Researcher: The target is a DUF7167 domain-containing protein from unclassified Markadamsvirinae: MKKMFVIVSNGFAYADRAVDLDITEKEFKALPTKEQEERVRDAAAEYMDIWVETDGPTVLVYVSLGLVGCDQCTETDYTPAQWEKLYPEEREEHIIEKAWDCVDYFEVAAINEAALKNEHRGIH
The starting antibody Fv, with heavy (HC) and light (LC) chains each numbered sequentially, is: VH: EVQLVESGGGLVQPGGSLRLSCAASGFNFVYFSMSWVRQAPGKGLEWVSLIDVDGETDYADSVKGRFIISRDNSKNTLYLQMNSLRAEDTAVYYCARITFNGKFNVWGQGTTVTVSS VL: DIQLTQSPSFLSASVGDRVTITCRASQGIGDLLAWYQQKPGKAPKLLIYGASSLQSGVPSRFSGSGSGTEFKLTISSLQPEDFATYYCQQSYDDDPLTFGQGTRLEIK

Backbone model:
Amino acid sequence: MKKMFVIVSNGFAYADRAVDLDITEKEFKALPTKEQEERVRDAAAEYMDIWVETDGPTVLVYVSLGLVGCDQCTETDYTPAQWEKLYPEEREEHIIEKAWDCVDYFEVAAINEAALKNEHRGIH
Amino acid sequence: EVQLVESGGGLVQPGGSLRLSCAASGFNFVYFSMSWVRQAPGKGLEWVSLIDVDGETDYADSVKGRFIISRDNSKNTLYLQMNSLRAEDTAVYYCARITFNGKFNVWGQGTTVTVSS
Amino acid sequence: DIQLTQSPSFLSASVGDRVTITCRASQGIGDLLAWYQQKPGKAPKLLIYGASSLQSGVPSRFSGSGSGTEFKLTISSLQPEDFATYYCQQSYDDDPLTFGQGTRLEIK
């Protein structure tokens, strides 16, 4: 019986996460496509740890998938001074946008999580 | 850049065999189901076969027992072994990446198989 | 097997026209319907998935609608590069996956 997983990557190949959706393929396929996409995005988001650093010349958004030393970051268009002038909801909108720019994610159906390991892709 | 490149097509006699290959690059091959889709000259698209991430396979009735899909994840390569070829197998064969929702979002350029006396 | 029937099979239209192509399924398939564009000598290109979701990089003049057994692809204002053959494809039943017979769209 196949189960649904979400693969989440922030650009560090060995830091990829396989998130168990705790639902069978058959049950998931019965959902409308937009609901499927929402569940996939929500599962990916659960593993994203997001924060901001404002102590440099521009404001940076960081994303971790929980693996030490594998934090991805991206630059906003704002200096710290400009950032402080934004409304809180504007800052949040930019943080979310930049965080998702660092992440690739997609759903996959597999019998178990072991089938998703790349034991043969030549990474040594 | 995500890319699929087919090879191995050619001219073969009825009853003969060919092996098609599809080299994948630009994405982590192991996470994706892969498929062959064919198109006879002047005709529409016909799904041929699929292999999923668990290595489970499915085939169109027209090719069951004659065609074998396989994958080598260490080489990022998809294969189609075609045996007992018939004139109606004449087509362009496309390698395609298929997502969970059954969409073919990456295609190769195709390789041509001609089965003729 | 799920049969997909496209109508019309052939359509002649002018640049700037609004065009609608219909795909009918032999049974209910929810929203598990995709649309592809194919130009001569080229591989198909995905336009629409999940009946109405636009694939990344596809111009917004393309849209999809429908659910169950009747689906439509609409091009709101034809461009010269849109003259091609269009296929629908269902993924509700993956043994086998099936395509419609195609709709060829040509310049008037």
How does it sit?

Modeller: Everything here, structures and outcomes alike, is computed rather than measured. HC Tyr31, Phe32 and Val53 cover a hydrophobic target surface including Ile7, Phe106 and Val108. HC Phe100 lies between the target's helical Phe28 and Lys29 and its strands, while HC Asp52 pairs with target Lys2. The LC hydrogen-bonds to target Lys29, Thr33 and Glu37.

Researcher: Should HC p.Asp52Gln with LC p.Tyr92Gln go into affinity maturation?

Modeller: Optional; predicted binding seems unaffected, so the parent stays. In HC CDR2, the salt bridge to target Lys2 becomes a hydrogen bond. In LC CDR3, Gln92 loses the backbone hydrogen bond to target Lys29. Neutral glutamine can still engage a lysine, which may soften the loss of charge.

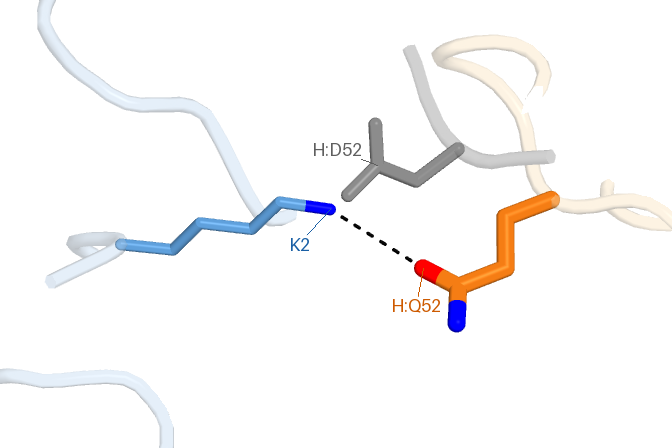
HC p.Asp52Gln beside target Lys2, with the old side chain gray, the new one orange and target residues blue. Only one of the repeated predictions is pictured each time, with dashes for its possible hydrogen bonds; a bond that most other predictions lack is treated as absent in the text.

Researcher: Does LC p.Asp31Leu strengthen binding?

Modeller: No, predicted binding gets far weaker. This CDR1 aspartate hydrogen-bonds to both the side chain and backbone of target Thr33. Leucine's side chain can do neither, and the variant has no reliable placement, suggesting a lost polar anchor.

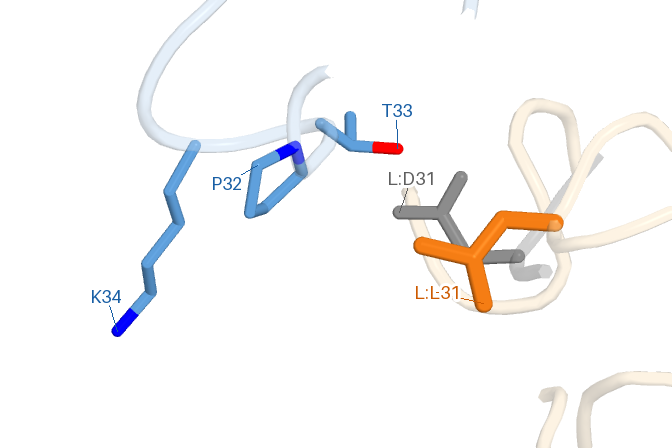
LC p.Asp31Leu with target Pro32, Thr33 and Lys34.

Researcher: Could you tell me whether HC p.Phe100Ile makes a weaker binder?

Modeller: Not weaker, just equivalent in the prediction, and the parent stands. At this CDR3 position, isoleucine keeps the packing against target Met4, Phe28, Lys29, Glu107 and Ala109 but gives up Glu25. The site apparently needs no aromatic ring.

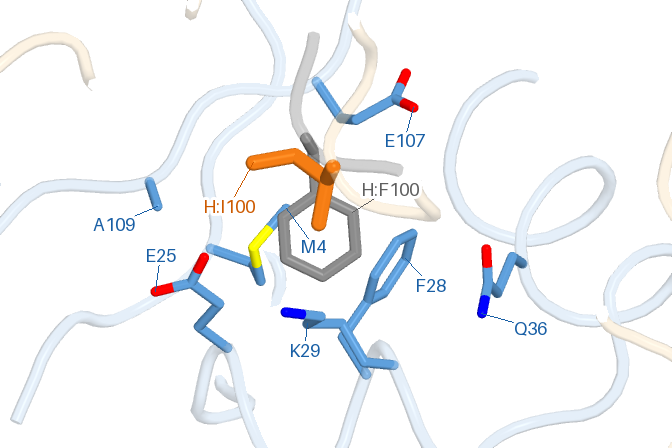
HC p.Phe100Ile among target Met4, Phe28, Lys29 and neighbours.

Researcher: Does HC p.Phe32Leu help or hurt?

Modeller: It hurts predicted binding badly. Phe32, in CDR1, rests against target Phe106. With leucine, the complex cannot be placed with confidence, so the cause is uncertain.

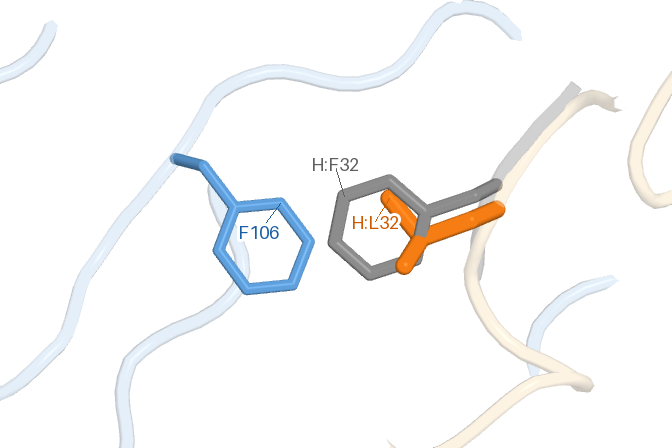
HC p.Phe32Leu near target Phe106, with the variant overlaid on the parent's pose.

Researcher: With LC p.Ser52Gly, would the binder hold on more firmly?

Modeller: No, about as firmly, by prediction, so it is not adopted. This CDR2 serine only grazes target Lys34, and glycine makes no lasting contact. There is probably little to lose here.

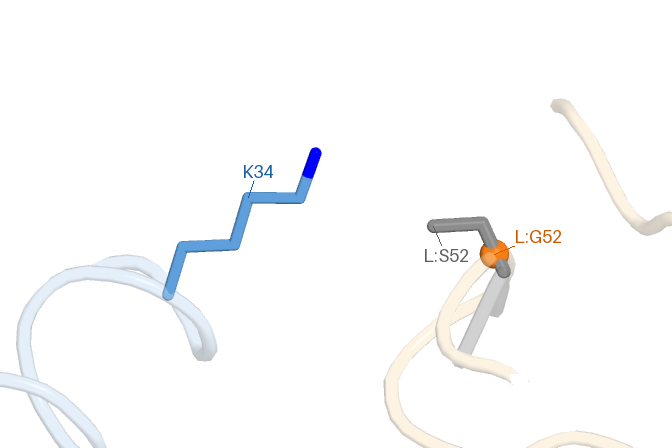
LC p.Ser52Gly near target Lys34.

Researcher: Should HC p.Thr99Arg go forward?

Modeller: Yes; it seems to boost predicted binding, and this becomes the parent. The CDR3 threonine has no persistent target contact. Arginine reaches target Glu107 for a salt bridge and lies against Phe106, so its length and positive charge plausibly both help.

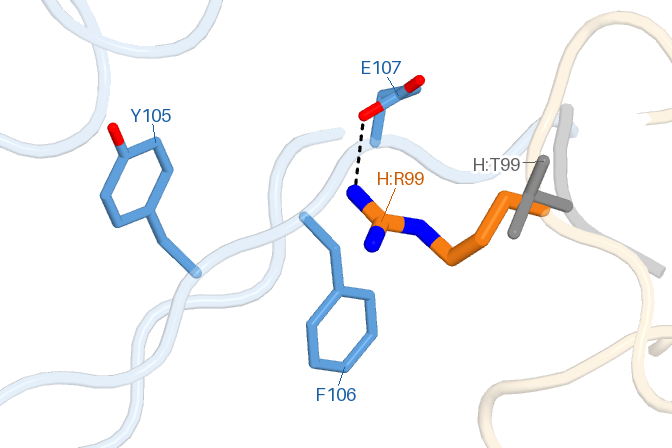
HC p.Thr99Arg with target Tyr105, Phe106 and Glu107.

Researcher: Does HC p.Asp54Leu strengthen binding?

Modeller: No, modelled binding gets weaker. In the parent, this CDR2 aspartate pairs with target Lys2 and hydrogen-bonds to the backbone of target Ile111. Leucine loses both, packing against target Ala110 and Glu119, and the LC's backbone bonds to target Lys29 also disappear. New HC CDR1 contacts with target His120 apparently cannot compensate.

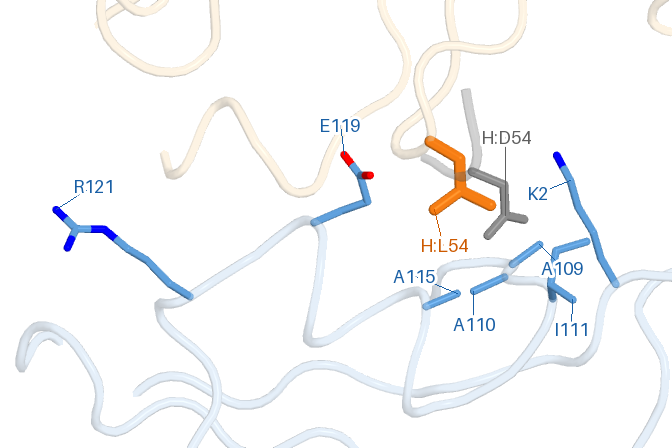
HC p.Asp54Leu with target Lys2, Ala110, Ile111 and Glu119.

Researcher: I wonder whether LC p.Gly50Ala makes a weaker binder.

Modeller: Yes, a weaker one in the prediction. Either residue at this CDR2 position just brushes target Thr33, which explains little. Farther away, HC Asp54 and Arg99 lose their salt bridges, so the added methyl may shift how the Fv sits.

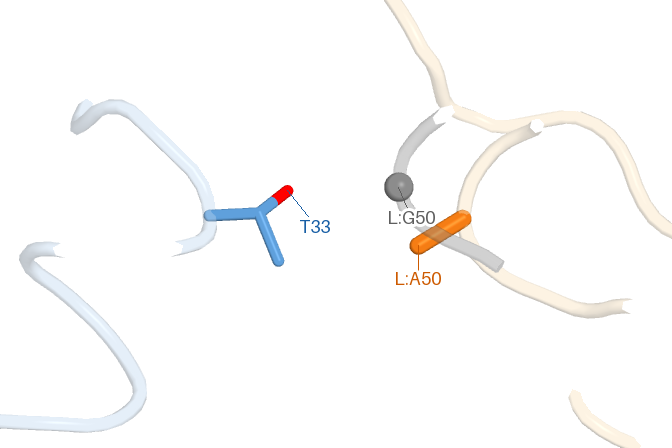
LC p.Gly50Ala near target Thr33.

Researcher: Does HC p.Phe32Pro help or hurt?

Modeller: Neither, as computed, and the parent is unchanged. Proline gives up the contact with target Phe106, and HC Arg99 loses its salt bridge to target Glu107. The contacts do not explain why this is tolerated, but the ring is evidently dispensable in this variant.

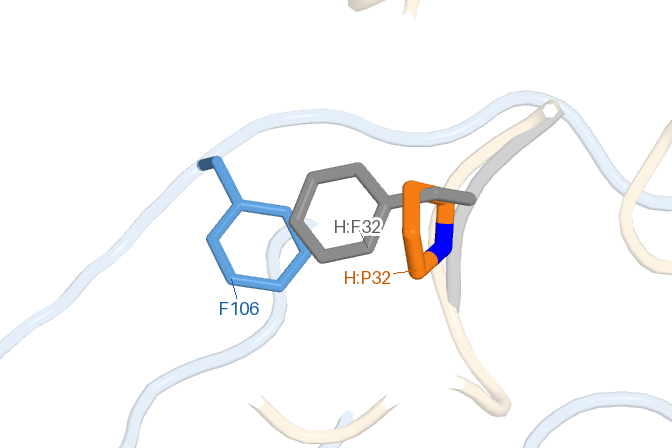
HC p.Phe32Pro near target Phe106.

Researcher: Would HC p.Phe100Val give a firmer hold?

Modeller: Yes, a firmer predicted hold, making this the new parent. Valine retains target Met4, Phe28, Lys29 and Glu107, exchanging Glu25 and Ala109 for Val108. HC Tyr31 gains target Arg121 and Ile123, although HC Asn101 and LC Tyr92 lose hydrogen bonds. Perhaps valine, smaller even than isoleucine, lets the binder settle differently, though the isoleucine step lacked HC Arg99.

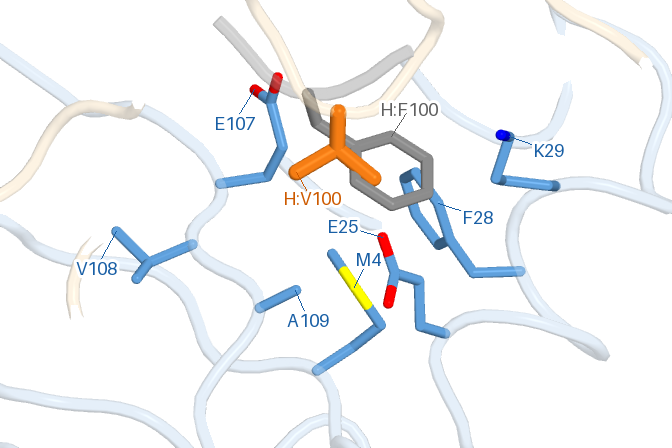
HC p.Phe100Val among target Met4, Phe28, Val108 and neighbours.

Researcher: Should HC p.Tyr31Phe with HC p.Asp52Arg go forward?

Modeller: No; together they seem to undermine predicted binding severely. Without the hydroxyl, position 31 still packs against target Ile7 and Phe106, but its hydrogen bonds to target Asp16 and the Arg121 backbone vanish. Arg52 puts a positive charge beside target Lys2, where a salt bridge had been. Either could be costly, and this step cannot separate them.

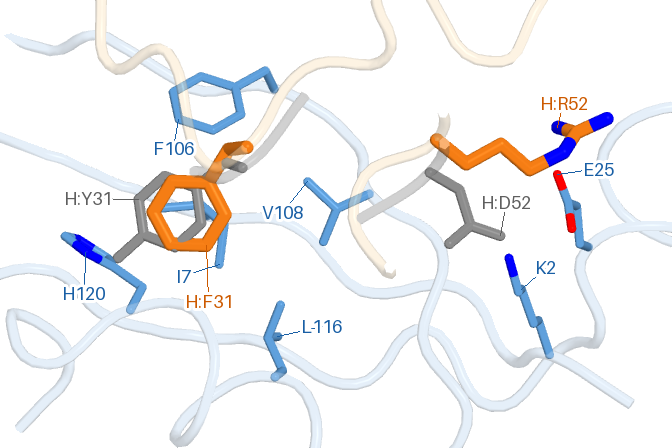
HC p.Tyr31Phe and p.Asp52Arg with target Lys2, Ile7, Phe106 and neighbours.

Researcher: Does HC p.Phe32Ile strengthen binding?

Modeller: No, it is predicted to be far weaker. Isoleucine still touches target Phe106, but HC Val30 and Tyr31 trade target Arg121 for His120. Since leucine also fares poorly while proline is tolerated, branched side chains may disturb this loop, though the parents differ.

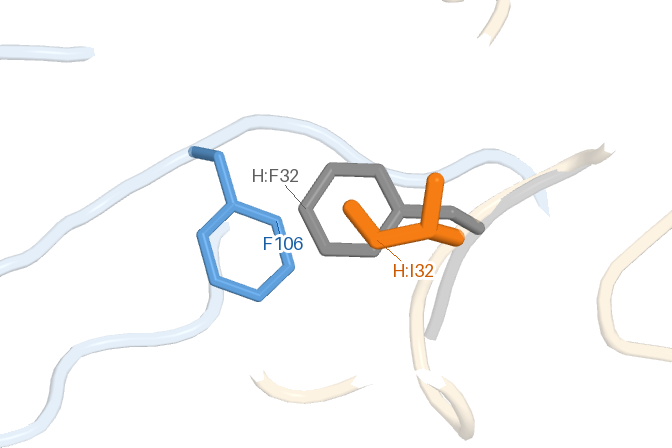
HC p.Phe32Ile against target Phe106.

Researcher: Might LC p.Tyr49Ile make a weaker binder?

Modeller: Yes, weaker according to the model. This framework tyrosine lies against target Thr33 and Glu37 and hydrogen-bonds to the latter. Isoleucine hardly reaches either, and HC Val30 and Tyr31 lose target Arg121. Tyrosine's reach and hydroxyl probably suit this polar helix.

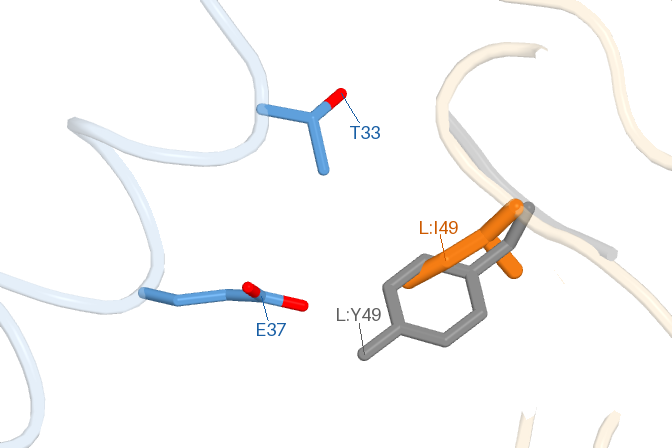
LC p.Tyr49Ile near target Thr33 and Glu37.

Researcher: Does HC p.Val30Thr with LC p.Ser91Gly help or hurt?

Modeller: The pair helps predicted binding and is carried forward. In HC CDR1, Thr30 keeps valine's packing against target Arg121 and adds a backbone hydrogen bond to it, while HC Tyr31 gains packing against target Asp16. In LC CDR3, Gly91 preserves the backbone bond to target Lys29, which needs no side chain. The loops may settle better, but neither replacement can take the credit alone.

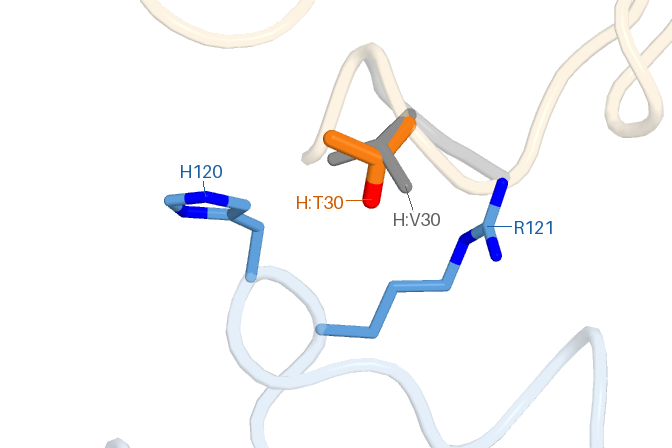
HC p.Val30Thr with target His120 and Arg121.

Researcher: Which design is best overall?

Modeller: The one combining HC p.Val30Thr, p.Thr99Arg and p.Phe100Val with LC p.Ser91Gly. Its interface is confidently modelled, and its predicted binding is far better than at the start: VH: EVQLVESGGGLVQPGGSLRLSCAASGFNFTYFSMSWVRQAPGKGLEWVSLIDVDGETDYADSVKGRFIISRDNSKNTLYLQMNSLRAEDTAVYYCARIRVNGKFNVWGQGTTVTVSS VL: DIQLTQSPSFLSASVGDRVTITCRASQGIGDLLAWYQQKPGKAPKLLIYGASSLQSGVPSRFSGSGSGTEFKLTISSLQPEDFATYYCQQGYDDDPLTFGQGTRLEIK

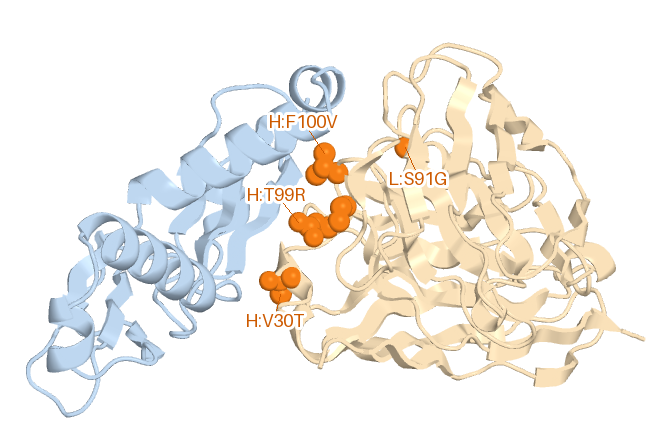
The final complex, target pale blue and binder pale orange, with side chains that differ from the start as orange spheres.

Researcher: What does this target want from a binder?

Modeller: The predictions favor a long, positive side chain at HC 99 for target Glu107, and a small hydrophobic one at HC 100 beside target Met4 and Phe28. They favor aspartate at HC 54 facing target Lys2, aspartate at LC 31 for target Thr33, tyrosine at LC 49 for target Glu37, and glycine at LC 50.

On evidence from paired replacements only, they also favor HC Thr30 with LC Gly91, and keeping HC Tyr31 with an acidic or neutral polar residue at HC 52. They argue against leucine or isoleucine at HC 32, against trading the polar anchors for hydrophobic side chains, and probably against positive charge near target Lys2.